The target is 3-hydroxyacyl-CoA dehydrogenase from Bacillota, possibly a single domain of it.

Target sequence: MLRYDYPYNGKRYLANLNTGEIHDLLNEKPQCQINEIINFKMADTYTEALVTLGFHTSYLKPNGCHYCLPSEDKG

Starting antibody Fv, numbered sequentially along each chain: VH: EVQLVQSGAEVKKPGESLKISCKGSGYTFDDTYTGWVRQMPGKGLEWMGIIDYEDSLIRYSPSFQGQVTISADKSISTAYLQWSSLKASDTAMYYCARGTVSKELLGFWGQGTLVTVSS VL: DIQMTQSPSSLSASVGDRVTITCRASQSIGLVLNWYQQKPGKAPKLLIYAARTLHSGVPSRFSGSGSGTDFTLTISSLQPEDFATYYCQQLLNPPLTFGQGTKVEVK

The two are predicted to dock like this:
């Protein structure tokens, strides 16, 4: 279920600017701990999330969340 | 309608400073990026750098890091490219381009600013 | 840094020809690639973004394909206004490098 309130604004993907982890909020799980993430940008597509991470943190390798985006989980 | 209007052509001497501008209209700056691109006479396109208007994060090409300054004034929808000391090798066409990550990143281009640096 | 290599550097073609231009990334960029057209004395014009998505107002004879490292711009039936130089650009990670360009000339 997407989160429509600010700052999530109904966007599907969350890019964690501290860890490089990308979450798919359509598949959000309690283990994602989305409420604990404070430094992030929202994106409508996975590609947008990747580009945003690259612009904001060149040292973090993008990684899909094990729980909500396992298809992009790279360990 | 998105429009990017760049400042006019410049004729300068080596050692002089220069600040050229790129003013946008027809969209909001939220989540937008402005990139600067150099094209030397008869050559291809070279990415110089990009600025995120939301947080003013700037990324430079290694070739241009320390050689130019990219900045923006969000209140007037304007980005800038600036040299503190021009060289003859800075003679080129300079383009700005804008867009958002969710749509056409660097999809809208200004008309270019020709900068000529000669003694 | 991600290098973009276009081929060919130039080609000669006639109106009506099918034209294919390739772009190769030195590492995977997914679909984060734009194609541009530039005519002499003019600013570049976006043709295709996200590797395959046609920009608004661009004729349907233009198409993009590929993902990862290998990308192709195709013009299905070349028109007189299509003689120009074409560039690819990766936009996944700075530096946001361009290919060196492909000039499409009248045969």

All structures and binding changes here are computed predictions, not observations.

Round 1. In CDR-H3 of the heavy chain (H:), H:Val101 packs against the target's Glu48 and Val51, while H:Ser102 grazes Asp44 and Glu48 (unprefixed residues are always the target's). What do H:Val101Trp and H:Ser102Tyr do?

Result: The modelled interface deteriorates, and no reliable pose emerges. Two large rings may crowd the target's helix. The starting design remains the template, the best so far.

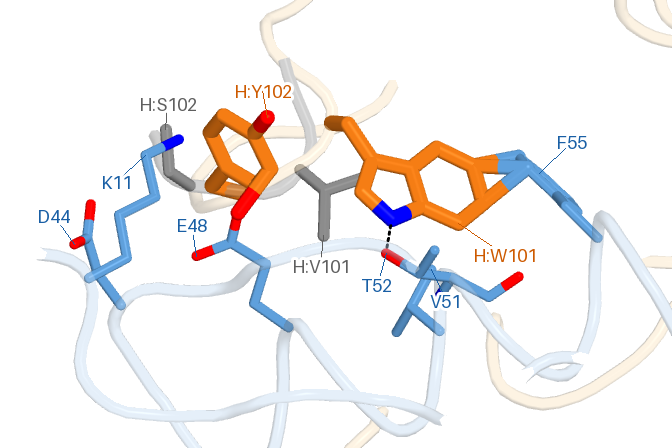
H:Val101Trp and H:Ser102Tyr near Glu48 and Val51, with old side chains gray, new ones orange and target residues blue. These views use one predicted model apiece and draw its polar contacts as dashes; a bond that most other predictions lack is treated as absent in the text.

Round 2. In CDR-L3 of the light chain (L:), L:Leu92 brushes Leu50, Val51 and Gly54. How does L:Leu92Val fare?

Result: It underperforms in silico and is dropped. The pose is uncertain, but shorter valine may reach this hydrophobic patch less well.

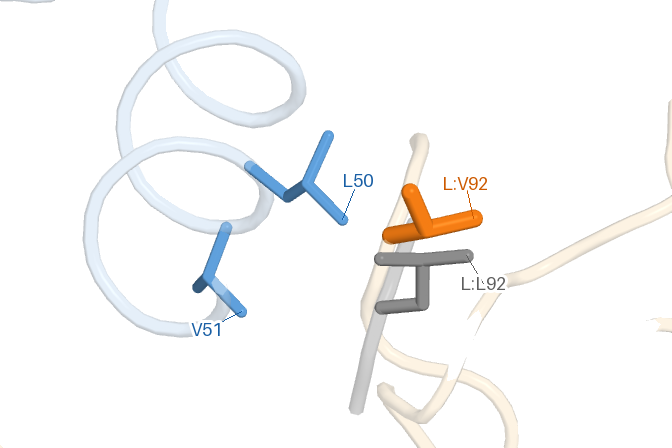
L:Leu92Val with Leu50 and Val51.

Round 3. What if H:Ser102Tyr, beside Asp44 and Glu48, is paired with L:Leu92Gln, beside Leu50, Val51 and Gly54?

Result: The pair is predicted to impair binding and is discarded. With no dependable pose, either the ring's bulk or a polar amide at a hydrophobic patch could be responsible.

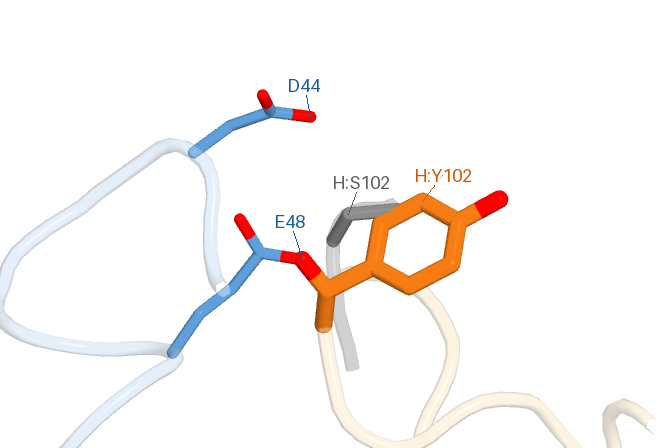
H:Ser102Tyr with Asp44 and Glu48.

Round 4. In CDR-L3, L:Asn93 skims Gly54 and L:Leu96 packs against Phe55. What follows from L:Asn93Arg with L:Leu96Tyr?

Result: The modelled interface improves, and both changes enter the template. L:Arg93 rests against Gly54, where the lack of a side chain may leave room for its long stem. L:Tyr96 only grazes Val51 and Phe55. The gain comes despite H:Asp52 losing its salt bridge to Lys41 and L:Val32 its packing on Val51, and this round cannot apportion the credit.

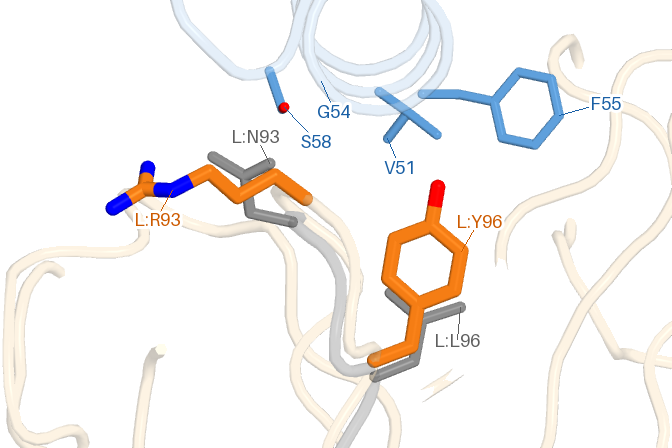
L:Asn93Arg and L:Leu96Tyr with Val51, Gly54, Phe55 and Ser58.

Round 5. H:Asp55 in CDR-H2 forms a salt bridge with Lys41 and a hydrogen bond with His56, while L:Pro94 in CDR-L3 lies against Phe55. How do H:Asp55Trp and L:Pro94Gln fare?

Result: They are computed to be strongly unfavorable, with no trustworthy pose, and the template stands. Tryptophan cannot supply the negative charge, and glutamine lacks proline's rigid nonpolar ring. Either loss could matter.

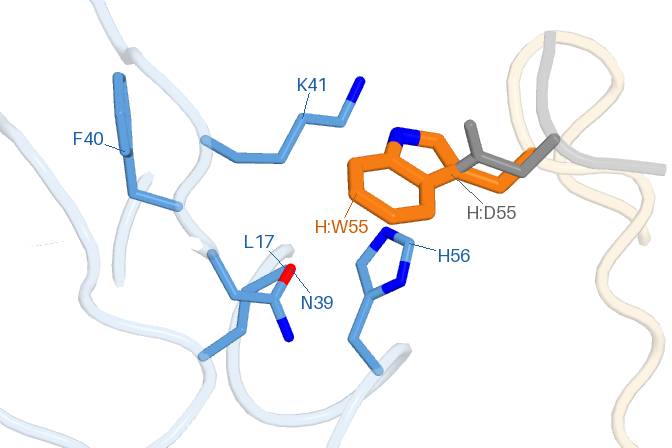
H:Asp55Trp with Asn39, Lys41 and His56.

Round 6. L:Leu92 still sits lightly against Leu50, Val51 and Gly54. What does L:Leu92Phe do?

Result: Predicted binding is about the same, so leucine stays. The ring packs on Pro62, and L:Arg93 gains packing and a backbone hydrogen bond at Ser58. New contacts need not add up to a better design.

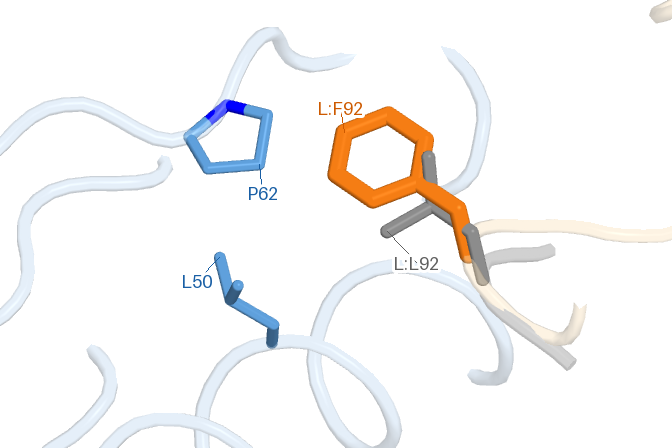
L:Leu92Phe with Leu50 and Pro62.

Round 7. H:Asp55 engages Lys41 and His56, and L:Val32 in CDR-L1 now packs on Thr47 and Leu50. What comes of H:Asp55Glu with L:Val32Ile?

Result: The pair is roughly neutral in silico and is not kept. Glutamate retains the salt bridge but not the His56 hydrogen bond, isoleucine keeps valine's partners, and L:Arg93 settles against Ser58. Preserving charge and hydrophobic character probably explains why so little shifts.

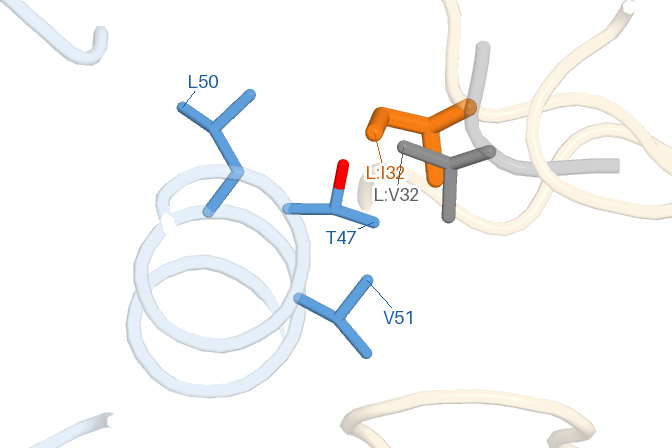
L:Val32Ile with Thr47, Leu50 and Val51.

Round 8. L:Leu91 in CDR-L3 makes only glancing contact with Val51. How does L:Leu91Tyr compare?

Result: It outperforms the template in silico and is carried forward. Tyrosine packs against Val51, its broad ring probably covering nonpolar helix surface that leucine hardly reaches. Made alone, this change earns the credit.

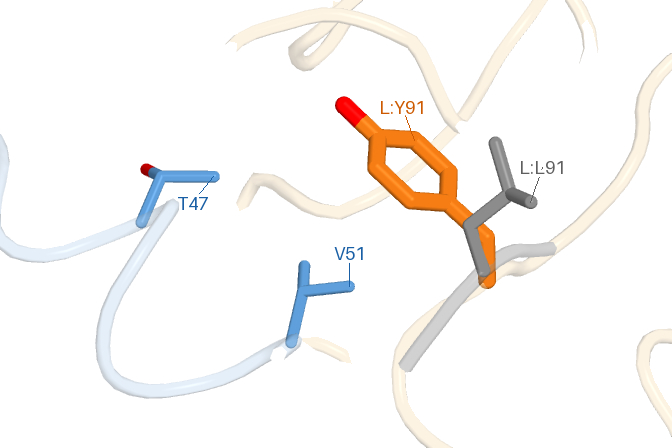
L:Leu91Tyr with Thr47 and Val51.

Round 9. H:Ser102 now packs on Glu48, and L:Tyr91 on Val51. What happens with H:Ser102Leu and L:Tyr91Val?

Result: The combination is computed to be unfavorable and is set aside. H:Leu102 packs on Thr47 instead, while L:Val91 only brushes Val51. Losing the ring is a plausible cause, though the leucine may contribute.

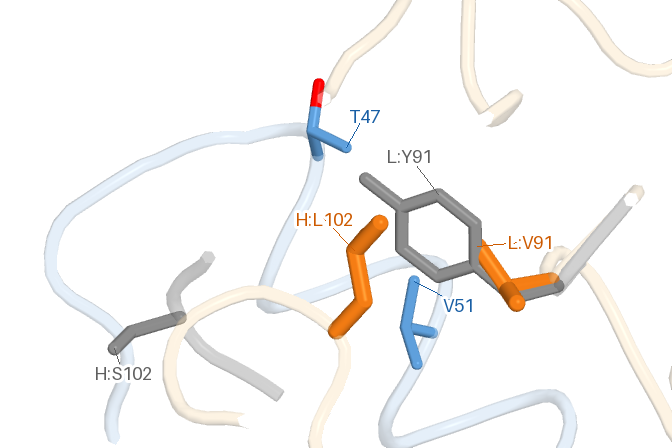
H:Ser102Leu and L:Tyr91Val with Thr47 and Val51, the old binder laid onto the new pose.

Round 10. L:Tyr91 rests on Val51, and L:Tyr96 lightly touches Phe55. What about L:Tyr91Thr with L:Tyr96Ile?

Result: The modelled interface deteriorates sharply, so both tyrosines stay. No convincing pose is found. Smaller, branched side chains may leave CDR-L3 fitting the helix poorly, but the two effects cannot be separated.

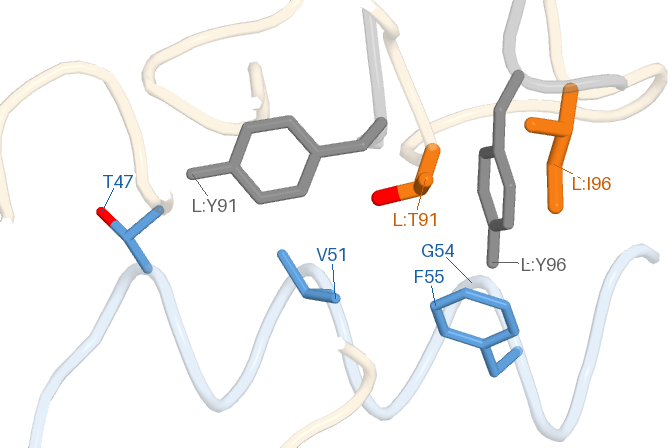
L:Tyr91Thr and L:Tyr96Ile with Val51 and Phe55.

Round 11. H:Ser102 lies against Glu48. What does removing its side chain with H:Ser102Gly do?

Result: Predicted binding hardly moves, and serine is retained. Glycine just skims Thr47, Glu48 and Val51, suggesting that serine's side chain contributes little.

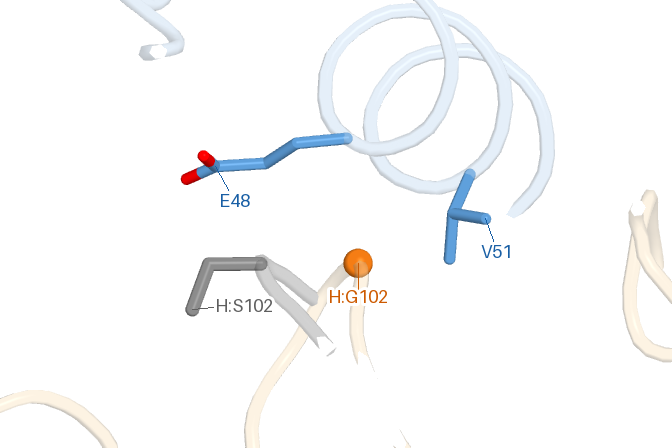
H:Ser102Gly with Glu48 and Val51.

Round 12. L:Leu92 grazes Leu50, Val51 and Gly54, and L:Arg93 packs on Gly54. How does L:Leu92Phe fare alongside L:Arg93Asn?

Result: This design underperforms in silico, leaving the template unchanged. Phenylalanine packs on Leu50 and Pro62, and asparagine on Ser58 instead of Gly54. Since L:Leu92Phe alone was neutral, albeit on an earlier template, the lost arginine is the likelier cause.

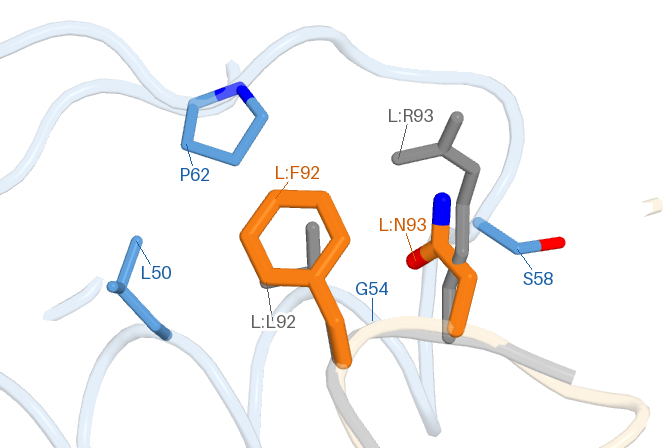
L:Leu92Phe and L:Arg93Asn with Leu50, Gly54, Ser58 and Pro62.

Round 13. H:Tyr53 in CDR-H2 has no lasting contact with the target, and L:Tyr96 brushes Phe55. What do H:Tyr53Leu and L:Tyr96Leu bring?

Result: They are predicted to impair binding and are dropped. Neither leucine holds a contact with the target, although H:Asp52 gains a hydrogen bond to His56. Either tyrosine might be supporting the shape of its loop.

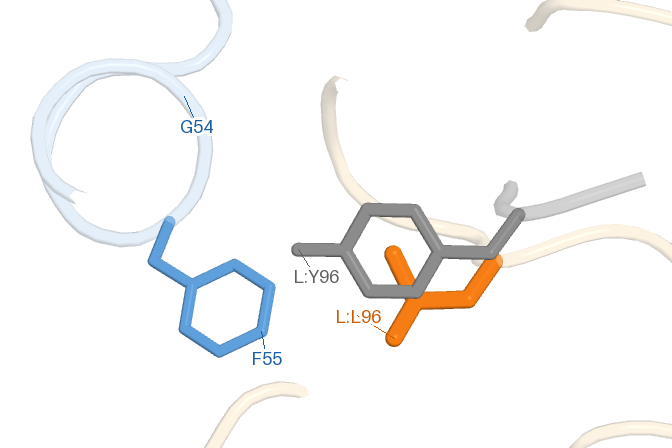
L:Tyr96Leu with Gly54 and Phe55.

Round 14. L:Tyr96 has only its light touch on Phe55. What does L:Tyr96Asn do by itself?

Result: It is computed to be highly unfavorable, and tyrosine stays. Asparagine loses touch with the target, while H:Asp52 again gains a hydrogen bond to His56. The contacts do not explain so large a drop. Perhaps the ring, lying near the junction of the two antibody chains, braces the surface that receives Phe55.

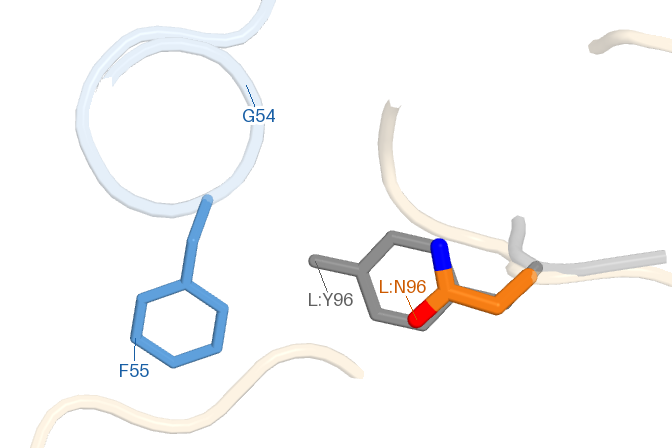
L:Tyr96Asn with Gly54 and Phe55.

Round 15. H:Tyr33 in CDR-H1 packs against Phe55, which L:Tyr96 also grazes. What is the effect of H:Tyr33Gln with L:Tyr96Arg?

Result: The modelled interface deteriorates, and neither change is kept. Glutamine only skims Phe55, and arginine skims Val51 and Phe55. H:Val101 loses its packing on Glu48, while L:Leu92 gains packing on Leu50. Flexible polar side chains probably enclose Phe55 less well than rings do.

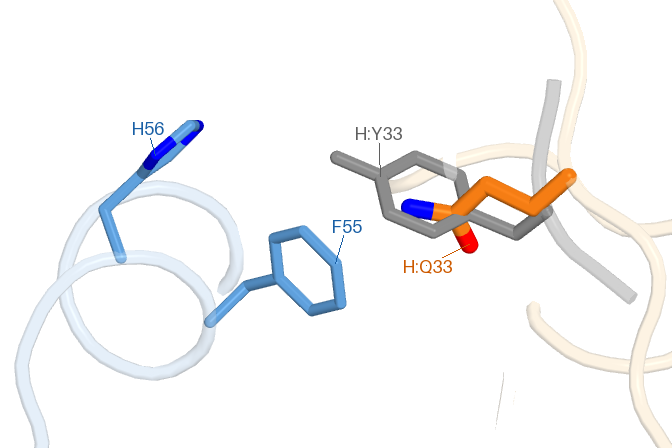
H:Tyr33Gln with Phe55 and His56.

Round 16. In CDR-L1, L:Gly30 makes no steady contact, and L:Val32 now only brushes Thr47, Leu50 and Val51. How do L:Gly30Asp and L:Val32Ala fare?

Result: They are predicted to improve binding and join the template. Aspartate hydrogen-bonds to Thr47 and packs on Leu50, alanine grazes Thr47 and Val51, and L:Leu92 packs on Leu50. The new hydrogen bond may help, and alanine may let the loop settle closer, but neither change is tested alone.

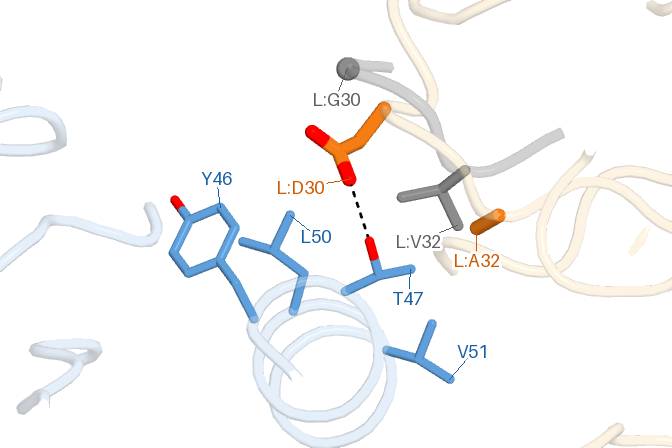
L:Gly30Asp and L:Val32Ala with Tyr46, Thr47, Leu50 and Val51.

The best design overall carries L:Gly30Asp, L:Val32Ala, L:Leu91Tyr, L:Asn93Arg and L:Leu96Tyr, with the heavy chain unchanged. It far outperforms the start in silico, though its modelled interface is only moderately certain.

Final sequence: VH: EVQLVQSGAEVKKPGESLKISCKGSGYTFDDTYTGWVRQMPGKGLEWMGIIDYEDSLIRYSPSFQGQVTISADKSISTAYLQWSSLKASDTAMYYCARGTVSKELLGFWGQGTLVTVSS VL: DIQMTQSPSSLSASVGDRVTITCRASQSIDLALNWYQQKPGKAPKLLIYAARTLHSGVPSRFSGSGSGTDFTLTISSLQPEDFATYYCQQYLRPPYTFGQGTKVEVK

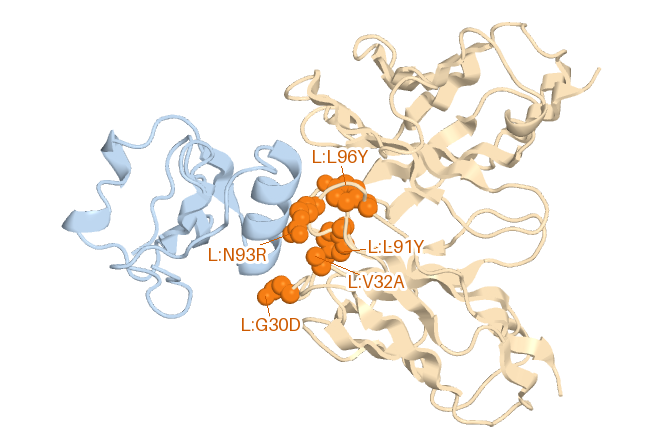
The final complex, with the target pale blue, the binder pale orange and side chains that differ from the start as orange spheres.

The predictions favor a binder that surrounds the target's Phe55 and covers the helix face leading up to it. H:Tyr33, H:Ile50, H:Asp52, H:Leu57, H:Arg59 and L:Pro94 all pack around that ring. On the polar side, H:Glu54 forms a salt bridge with Lys41, H:Asp55 hydrogen-bonds to His56, and H:Arg59 bonds to the backbone of Phe55 and His56. Along the helix, the preferred side chains are an aromatic ring at L:91 and a compact valine at H:101 for Val51, leucine or phenylalanine at L:92 near Leu50, and a long arginine at L:93 over Gly54. Aspartate at L:30, paired with alanine at L:32, suits Thr47 and Leu50. Tyrosine is favored at L:96 despite its slight direct contact.

The predictions most clearly disfavor asparagine at L:96 and valine at L:92. On the weaker evidence of paired changes, they also argue against bulk at H:101 and H:102, small side chains at L:91, losing the acid at H:55, and polar replacements for the rings around Phe55.